Researcher: The starting design is an antibody Fv against an Rrf2 family transcriptional regulator from Lachnospiraceae, possibly just one domain of it.

Target: MIDSQKSAIGHEKSAIYIMKSTIAQQKYNEPSKANILKVYDVIEKNQIFGTRKIAEILDCSPSTARAVMTKLRDMEVVKAVNGKGKGKYVFID

Starting design: VH: EVKLVESGGGLVQPGGSLSLSCAASGFTFSEYSMTWVRQPPGKALEWLALIKREDSGETTEYSASVKGRFTISRDNSQSILYLQMNALRAEDSATYYCTRAIFAVREIDYWGQGTTLTVSS VL: DIQMTQSPASLSVSVGETVTITCRATKNIDILLAWYQQKQGRSPQLLVYAANILADGVPSRFSGSGSGTQFSLRINSLQSEDFGNYYCQHSFNNIWTFGGGTKLEIK

Here is the predicted structure of the unmutated complex.
Amino acid sequence: MIDSQKSAIGHEKSAIYIMKSTIAQQKYNEPSKANILKVYDVIEKNQIFGTRKIAEILDCSPSTARAVMTKLRDMEVVKAVNGKGKGKYVFID
Amino acid sequence: EVKLVESGGGLVQPGGSLSLSCAASGFTFSEYSMTWVRQPPGKALEWLALIKREDSGETTEYSASVKGRFTISRDNSQSILYLQMNALRAEDSATYYCTRAIFAVREIDYWGQGTTLTVSS
Amino acid sequence: DIQMTQSPASLSVSVGETVTITCRATKNIDILLAWYQQKQGRSPQLLVYAANILADGVPSRFSGSGSGTQFSLRINSLQSEDFGNYYCQHSFNNIWTFGGGTKLEIK
């Protein structure tokens, strides 16, 4: 029986494990995988974010942040947030 | 309650065409990637086609067994998934399931009841 | 492409017994494996995902295990409602692969 542990602001242990495995299976280069994992580690459960927040987390260019967001969307690990303006997402847990 | 209801199955002759539809309800259809899976009588499950969610560009993917003959599509405004099947063969005889994919398109969390296609002369 | 090999292809067991079904992938798929149960005359239903996480409503007598290339589904204290077919499944690059299935018959 799997025992799932969860905090009010953090990702579930099972979700973290699945995310790491999902990233590892992608055909992205290692810097891209590392960037995705860092964004997942920093962004909390239920936190709404956009590319500006990604750029802040990674200390990277806007074009790099947009590429990371595109990868998150293509992996289908984020969903769009209604009524929060264009480009706002939350992780699917 | 999530529901997936397939329709359009029937009897066709080899070389014929048929379109299946799947009415989805109980969830925001456009947010989910959808697939078709079939099962010949007494045989294993076979994945056929995927169409990605709206936010992922609704891109499609096909198994080698149906590529070029089958077309998956979706109408997000009506919450309907489609499968257009052309150049049907006897080996296409099966129950066809509409399915909802979840989390990184890795699992199927809901299956329809299935609709049956028989291809025979 | 990844191939999934299930064993056994079928088995007959009595209520109350414990069974183990295996699934082997031709390539390391880490923990990204799901199990489906298809009761006789019914549509498949998700049973296990991520190798060992039970889907909602699945009885605790079911458990999944494994990682990499070898995976198992274990059913403790088999019940009459457990008969049917079991399938493992993985996807890679949006290509989906099911195992060949295991038919479980209740004596």
């Amino acid at each position: 029986m799997i025992d799932s542990q969860k905090s009010a602001i953090g990702h579930e242990k099972s979700a973290i494990y699945i995310m790491k495995s999902t990233i590892a299976q992608q055909k992205y280069n290692e810097p891209s995988k590392a960037n995705i994992l860092k964004v997942y580690d920093v962004i909390e459960k239920n936190q709404i974010f956009g590319t500006r927040k990604i750029a802040e987390i990674l200390d990277c260019s806007p074009s790099t942040a947009r590429a990371v967001m595109t990868k998150l969307r293509d992996m289908e690990v984020v969903k769009a947030v209604n009524g929060k303006g264009k480009g706002k997402y939350v992780f699917i847990d | 309650e999530v529901k997936l209801v397939e329709s359009g199955g029937g009897l066709v002759q080899p070389g014929g065409s048929l379109s299946l539809s799947c009415a989805a309800s109980g969830f925001t259809f456009s947010e989910y990637s959808m697939t078709w899976v079939r099962q010949p009588p007494g045989k294993a499950l076979e994945w056929l086609a995927l169409i990605k969610r709206e936010d992922s560009g609704e891109t499609t993917e096909y198994s080698a067994s149906v590529k070029g003959r089958f077309t998956i599509s979706r109408d997000n405004s009506q919450s309907i998934l489609y499968l257009q099947m052309n150049a049907l063969r006897a080996e296409d005889s099966a129950t066809y399931y509409c399915t909802r994919a979840i989390f990184a398109v890795r699992e199927i969390d809901y299956w329809g009841q299935g609709t049956t296609l028989t291809v025979s002369s | 492409d990844i191939q999934m090999t299930q064993s056994p292809a079928s088995l007959s067991v009595s209520v109350g017994e414990t069974v183990t079904i295996t699934c082997r992938a031709t390539k390391n798929i880490d923990i990204l494996l799901a199990w489906y149960q298809q009761k006789q005359g019914r549509s498949p239903q998700l049973l296990v995902y991520a190798a060992n996480i039970l889907a909602d409503g699945v009885p605790s007598r079911f458990s999944g295990s494994g990682s990499g290339t070898q995976f198992s589904l274990r059913i403790n204290s088999l019940q009459s409602e457990d008969f049917g077919n079991y399938y493992c499944q993985h996807s890679f690059n949006n290509i989906w692969t099911f195992g060949g299935g295991t038919k479980l018959e209740i004596k």

How does it sit?

Modeller: Every structure and outcome here is computed, and no binding is measured. Numbering runs sequentially along each chain.

The heavy chain gathers around E76, in a target loop. Heavy S33 in CDR-H1 hydrogen-bonds to it, as does S56 in CDR-H2, while heavy K52 forms a salt bridge and heavy R53 and V105 pack against it. Heavy K52, R53 and S56 also bond to the nearby target backbone, and heavy D55 engages target R73 and Y89. The light chain lies along a target helix, touching Y17, I18, S21 and Q25, and reaches K27 in the loop beyond.

Researcher: Is heavy D55E with light D30R a stronger or weaker binder than the starting design?

Modeller: Much weaker, by prediction. Heavy D55 has a salt bridge to target R73 and a hydrogen bond to Y89, and light D30 bonds to target S21. The variant has no reliable pose. Glutamate's extra length may spoil the fit, or arginine may suit the helix poorly, but the effects cannot be separated.

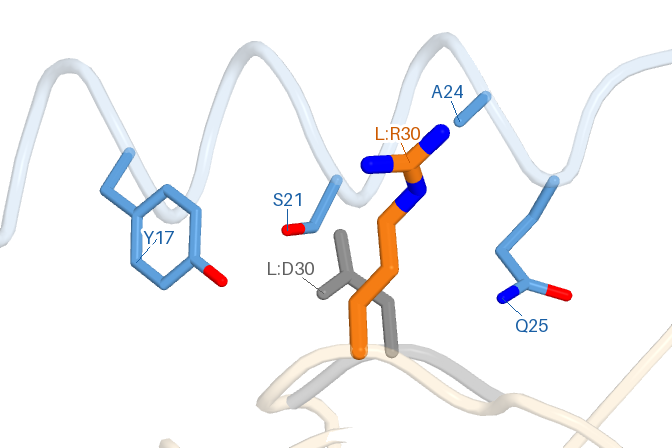
Light D30R near target Y17, S21, A24 and Q25, with the old side chain gray, the new one orange and target residues blue. These views use one predicted model apiece and draw its polar contacts as dashes; the text counts only contacts that most of the models share.

Researcher: Does heavy I102V/I108L favour or disfavour binding?

Modeller: It favours predicted binding, and this design becomes the current lead. Neither CDR-H3 position holds a steady target contact before or after. Between them, however, heavy F103 now rests against target E76, heavy V105 leaves it, and the backbone of heavy A104 bonds to target T22. The replacements may help indirectly by reshaping the loop.

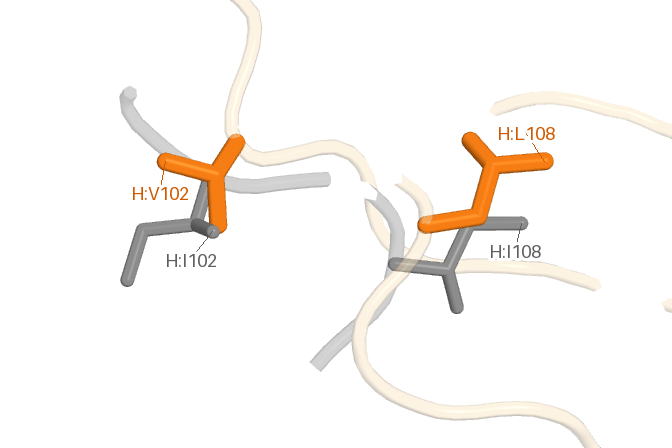
Heavy I102V/I108L, with no target residue near enough to draw.

Researcher: Suppose I claim that adding heavy S33T/R53K improves on the current lead. Do you agree?

Modeller: No, it is predicted to bind far worse. Threonine keeps the bond to target E76. Lysine still reaches the backbone of target V78 but loses that of R73, perhaps because it lacks arginine's broad, branched set of hydrogen-bond donors. Heavy D55 shifts toward target K79 and A80, and both it and heavy K52 lose their salt bridges.

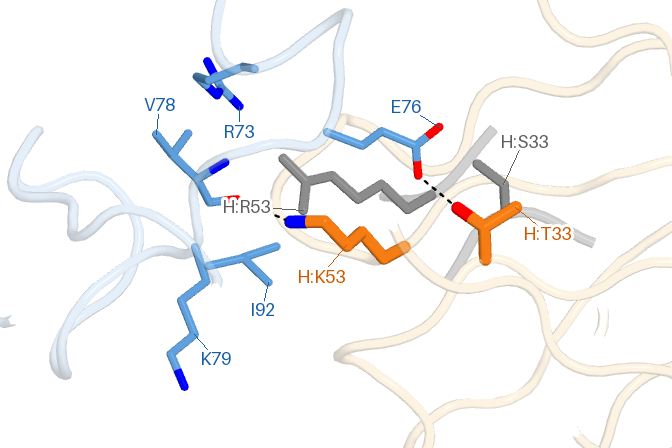
Heavy S33T/R53K with target R73, E76, V78, K79 and I92.

Researcher: Is heavy F103N with light I53S stronger or weaker than the current lead?

Modeller: Weaker, as modelled. Asparagine still lies against target E76, while serine at light 53, in CDR-L2, gives up a faint contact with target I18. Heavy K52 also loses its hold on target E76 and D74. The phenylalanine ring may help keep that region arranged, though the light replacement could contribute.

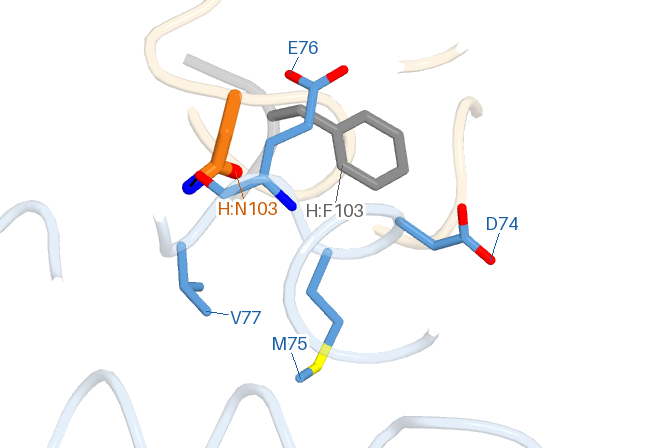
Heavy F103N beside target D74, M75, E76 and V77.

Researcher: What does heavy F103T with light H90Y do for binding?

Modeller: It strongly disfavours it in the predictions. Threonine adds a hydrogen bond to the backbone of target E76, and tyrosine in CDR-L3 turns a glancing contact with target Q25 into another. Heavy R106 even pairs with E76. But heavy K52 and D55 lose their salt bridges, and heavy R53 releases the backbone of target R73. The new bonds apparently cannot make up for that network.

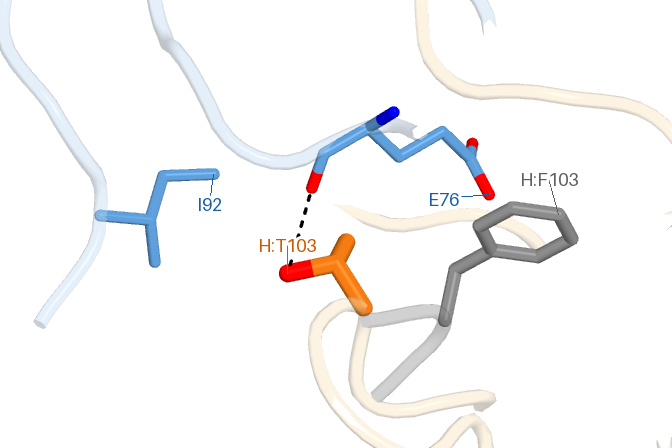
Heavy F103T with target E76 and I92, the old binder laid onto the new pose.

Researcher: Heavy D55I with light N28L binds better than the current lead: agree or disagree?

Modeller: Disagree; its expected binding is far worse. Isoleucine keeps the backbone-mediated bond to target R73 and nestles against R73, K79 and Y89, but it cannot form aspartate's salt bridge or side-chain hydrogen bond. Heavy K52 loses target E76 too. Light 28 only grazes target Q25 either way, which makes the missing carboxylate the likelier cause.

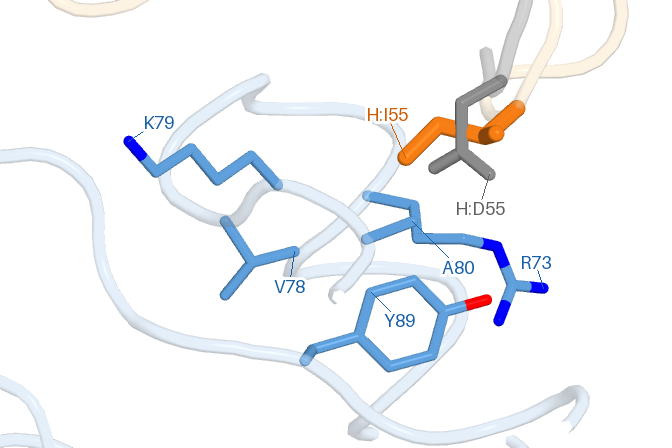
Heavy D55I among target R73, V78, K79, A80 and Y89.

Researcher: Would heavy S33M/A104Y be stronger or weaker?

Modeller: Far weaker by prediction, with no trustworthy pose. In the current lead, heavy S33 bonds to target E76 and the backbone of heavy A104 to target T22. Methionine has no hydroxyl to offer, and tyrosine may crowd the helix. Either could be responsible.

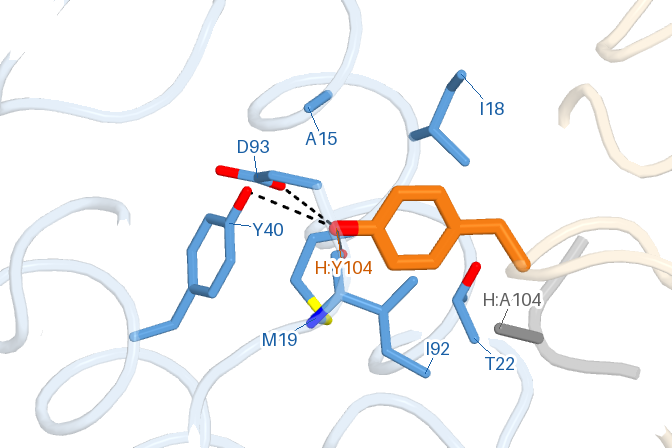
Heavy A104Y near target A15, I18, M19, T22, Y40, I92 and D93.

Researcher: Does heavy K52Y/S56Y favour binding or work against it?

Modeller: It works heavily against predicted binding. Heavy K52 pairs with target E76 and bonds to the backbone of D74, while heavy S56 bonds to the backbone of R73. With tyrosines there, the model finds no dependable placement. Losing the positive charge and squeezing rings into a close polar site are both plausible causes.

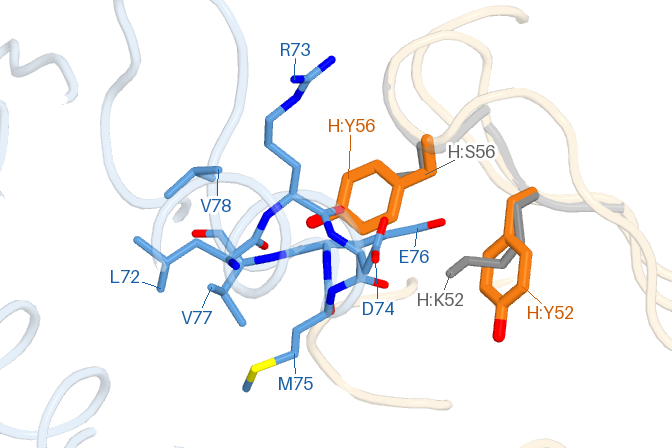
Heavy K52Y/S56Y laid onto the earlier pose, beside target L72 through V78.

Researcher: Take the claim that heavy K52N/R53M is a better binder. Does it hold?

Modeller: No, it is computed to be far worse, and its position on the target is uncertain. Both original residues are positive, sit against target E76 and bond to the target backbone. Asparagine is shorter and neutral, and methionine cannot donate side-chain hydrogen bonds, so the pair probably leaves this acidic patch poorly matched.

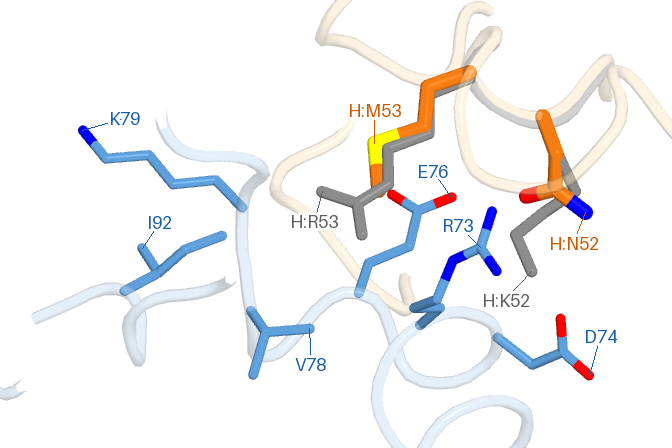
Heavy K52N/R53M laid onto the earlier pose, with target R73, D74, E76, V78, K79 and I92.

Researcher: Is heavy S33N/A104L stronger or weaker than the current lead?

Modeller: Much weaker, in the model. Asparagine keeps the bond to target E76, while leucine trades the backbone bond to target T22 for packing on I18. The binder shifts. Heavy R53 gains a salt bridge to E76, but heavy K52, R53 and D55 lose backbone hydrogen bonds with target D74 or R73. Larger side chains may be pushing the heavy chain out of register.

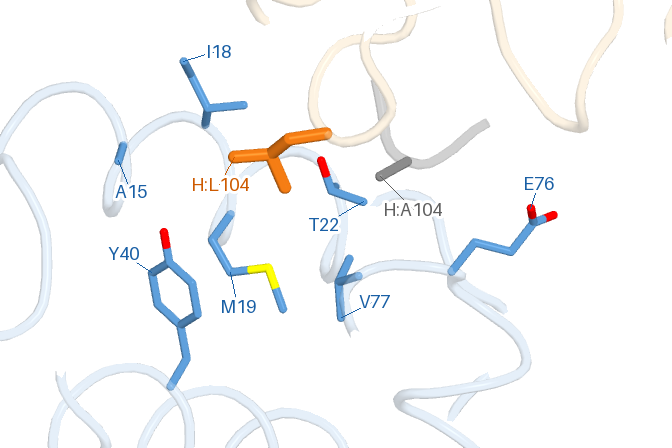
Heavy A104L with target A15, I18, M19, T22, Y40, E76 and V77.

Researcher: Is heavy K52Y with light L54N favourable or unfavourable?

Modeller: Very unfavourable for predicted binding, with no settled pose. Light L54 has no steady target contact to lose, whereas heavy K52 holds target E76 and D74. Both designs containing K52Y fare alike, which points toward the missing lysine without isolating it.

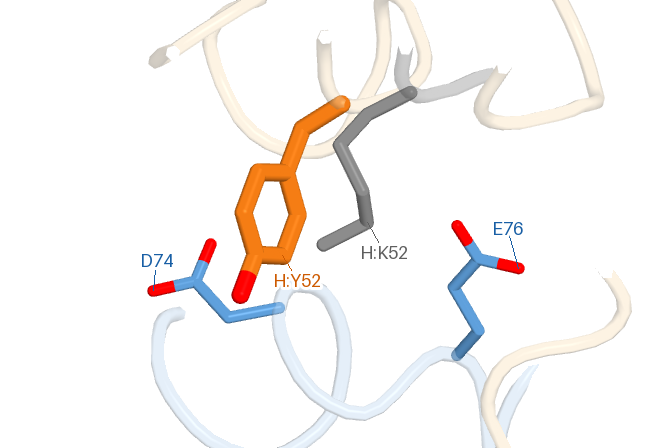
Heavy K52Y next to target D74 and E76.

Researcher: Would you agree that light D30N/N93I binds better?

Modeller: No, it is expected to bind worse. Asparagine at light 30, in CDR-L1, touches target S21 without the hydrogen bond. Isoleucine at light 93 leaves target K27 and only brushes Q26. Heavy F103 gains target I92 and heavy R106 pairs with E76, but heavy K52 and A104 lose their bonds to target D74 and T22. The disturbance seems to spread across both chains.

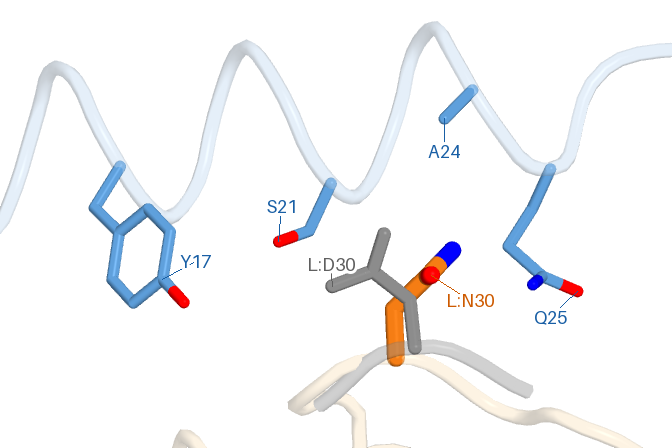
Light D30N facing target Y17, S21, A24 and Q25.

Researcher: Does heavy S56D/F103N come out stronger or weaker?

Modeller: Weaker, by prediction. Aspartate touches target R73 but loses serine's bond to its backbone, and brings a negative charge close to target E76, where repulsion is likely. Asparagine still contacts E76. Heavy A104 loses target T22, and heavy K52 loses its salt bridge, as in the other F103N design, so aspartate cannot take all the blame.

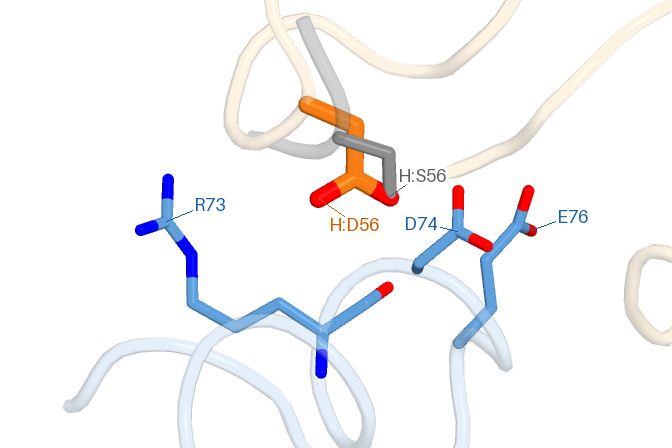
Heavy S56D beside target R73, D74 and E76.

Researcher: Does heavy D55Y with light L54I help or hinder binding?

Modeller: It greatly hinders modelled binding, and no convincing pose emerges. Light L54 makes no lasting target contact, so suspicion falls on the loss of heavy D55 from target R73 and Y89. Glutamate, isoleucine and tyrosine there all appear in much weaker designs, suggesting that both short length and negative charge matter.

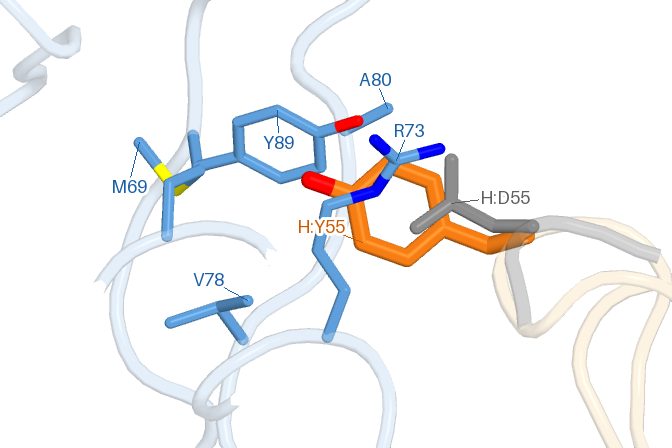
Heavy D55Y laid onto the earlier pose, with target M69, R73, V78, A80 and Y89.

Researcher: Suppose I claim that heavy E107Y with light D30L beats the current lead. Do you agree?

Modeller: Yes, it is predicted to bind far better, and becomes the current lead. Leucine packs against target S21 without aspartate's hydrogen bond, and light I31 loses its contact with S21. Heavy 107, in CDR-H3, has no steady target contact before or after, but heavy V105 now meets target I18.

These modest changes do not explain so large a gain. Leucine may be easier to bury against the helix than charged arginine or polar aspartate and asparagine, and tyrosine may reshape CDR-H3. Neither replacement can be credited alone.

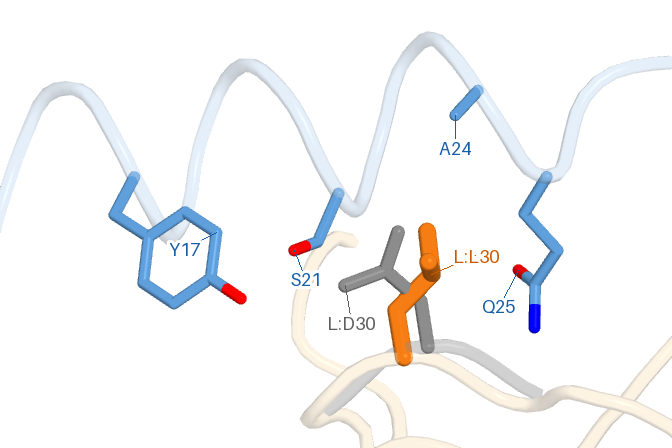
Light D30L facing target Y17, S21, A24 and Q25.

Researcher: Is heavy S33H/S56D stronger or weaker than this current lead?

Modeller: Far weaker in the predictions, with no reliable pose. Both serines hydrogen-bond to target E76 in the current lead, and heavy S56 also bonds to the backbone of R73. Histidine may be too bulky, and aspartate again risks repelling E76.

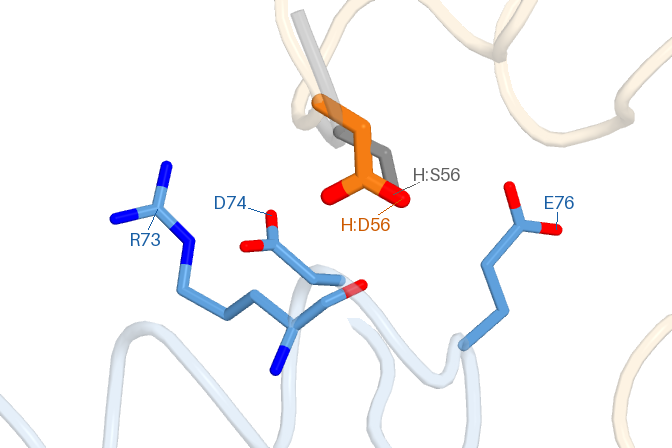
Heavy S56D laid onto the earlier pose, near target R73, D74 and E76.

Researcher: Which design is best overall?

Modeller: The one carrying heavy I102V/E107Y/I108L and light D30L. Its predicted binding is far better than the start's, and its interface is modelled with confidence. Target Q25 now hydrogen-bonds with heavy R106, light H90 and the backbone of light S91.

Final design: VH: EVKLVESGGGLVQPGGSLSLSCAASGFTFSEYSMTWVRQPPGKALEWLALIKREDSGETTEYSASVKGRFTISRDNSQSILYLQMNALRAEDSATYYCTRAVFAVRYLDYWGQGTTLTVSS VL: DIQMTQSPASLSVSVGETVTITCRATKNILILLAWYQQKQGRSPQLLVYAANILADGVPSRFSGSGSGTQFSLRINSLQSEDFGNYYCQHSFNNIWTFGGGTKLEIK

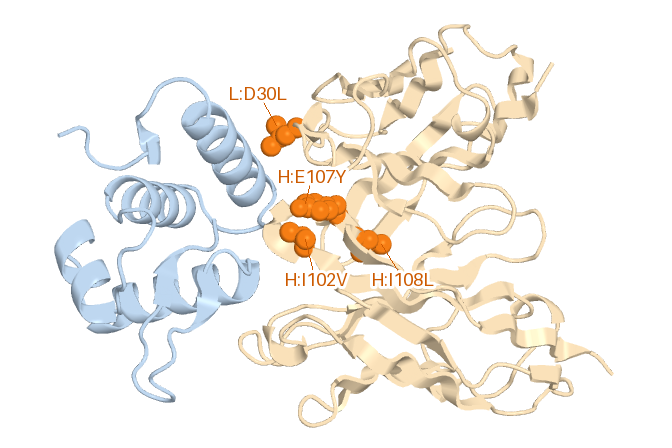
The whole final complex, target pale blue and binder pale orange, with side chains that differ from the start as orange spheres.

Researcher: What does this target want from a binder?

Modeller: The predictions favour a precise polar fit around target R73 and E76: small hydroxyls at heavy 33 and 56, lysine at heavy 52, arginine at heavy 53 and a short acid at heavy 55. They also favour keeping phenylalanine at heavy 103 and a small residue at heavy 104.

Along target Y17 to Q25, they favour nonpolar side chains at light 30 to 32 and heavy 105, with hydrogen-bond partners for Q25. CDR-H3 positions that make no steady contact, heavy 102, 107 and 108, are worth varying.

They disfavour extra bulk or negative charge beside target E76, and new contacts gained at the expense of the CDR-H2 network. Because the replacements come in pairs, each single-position preference remains an inference.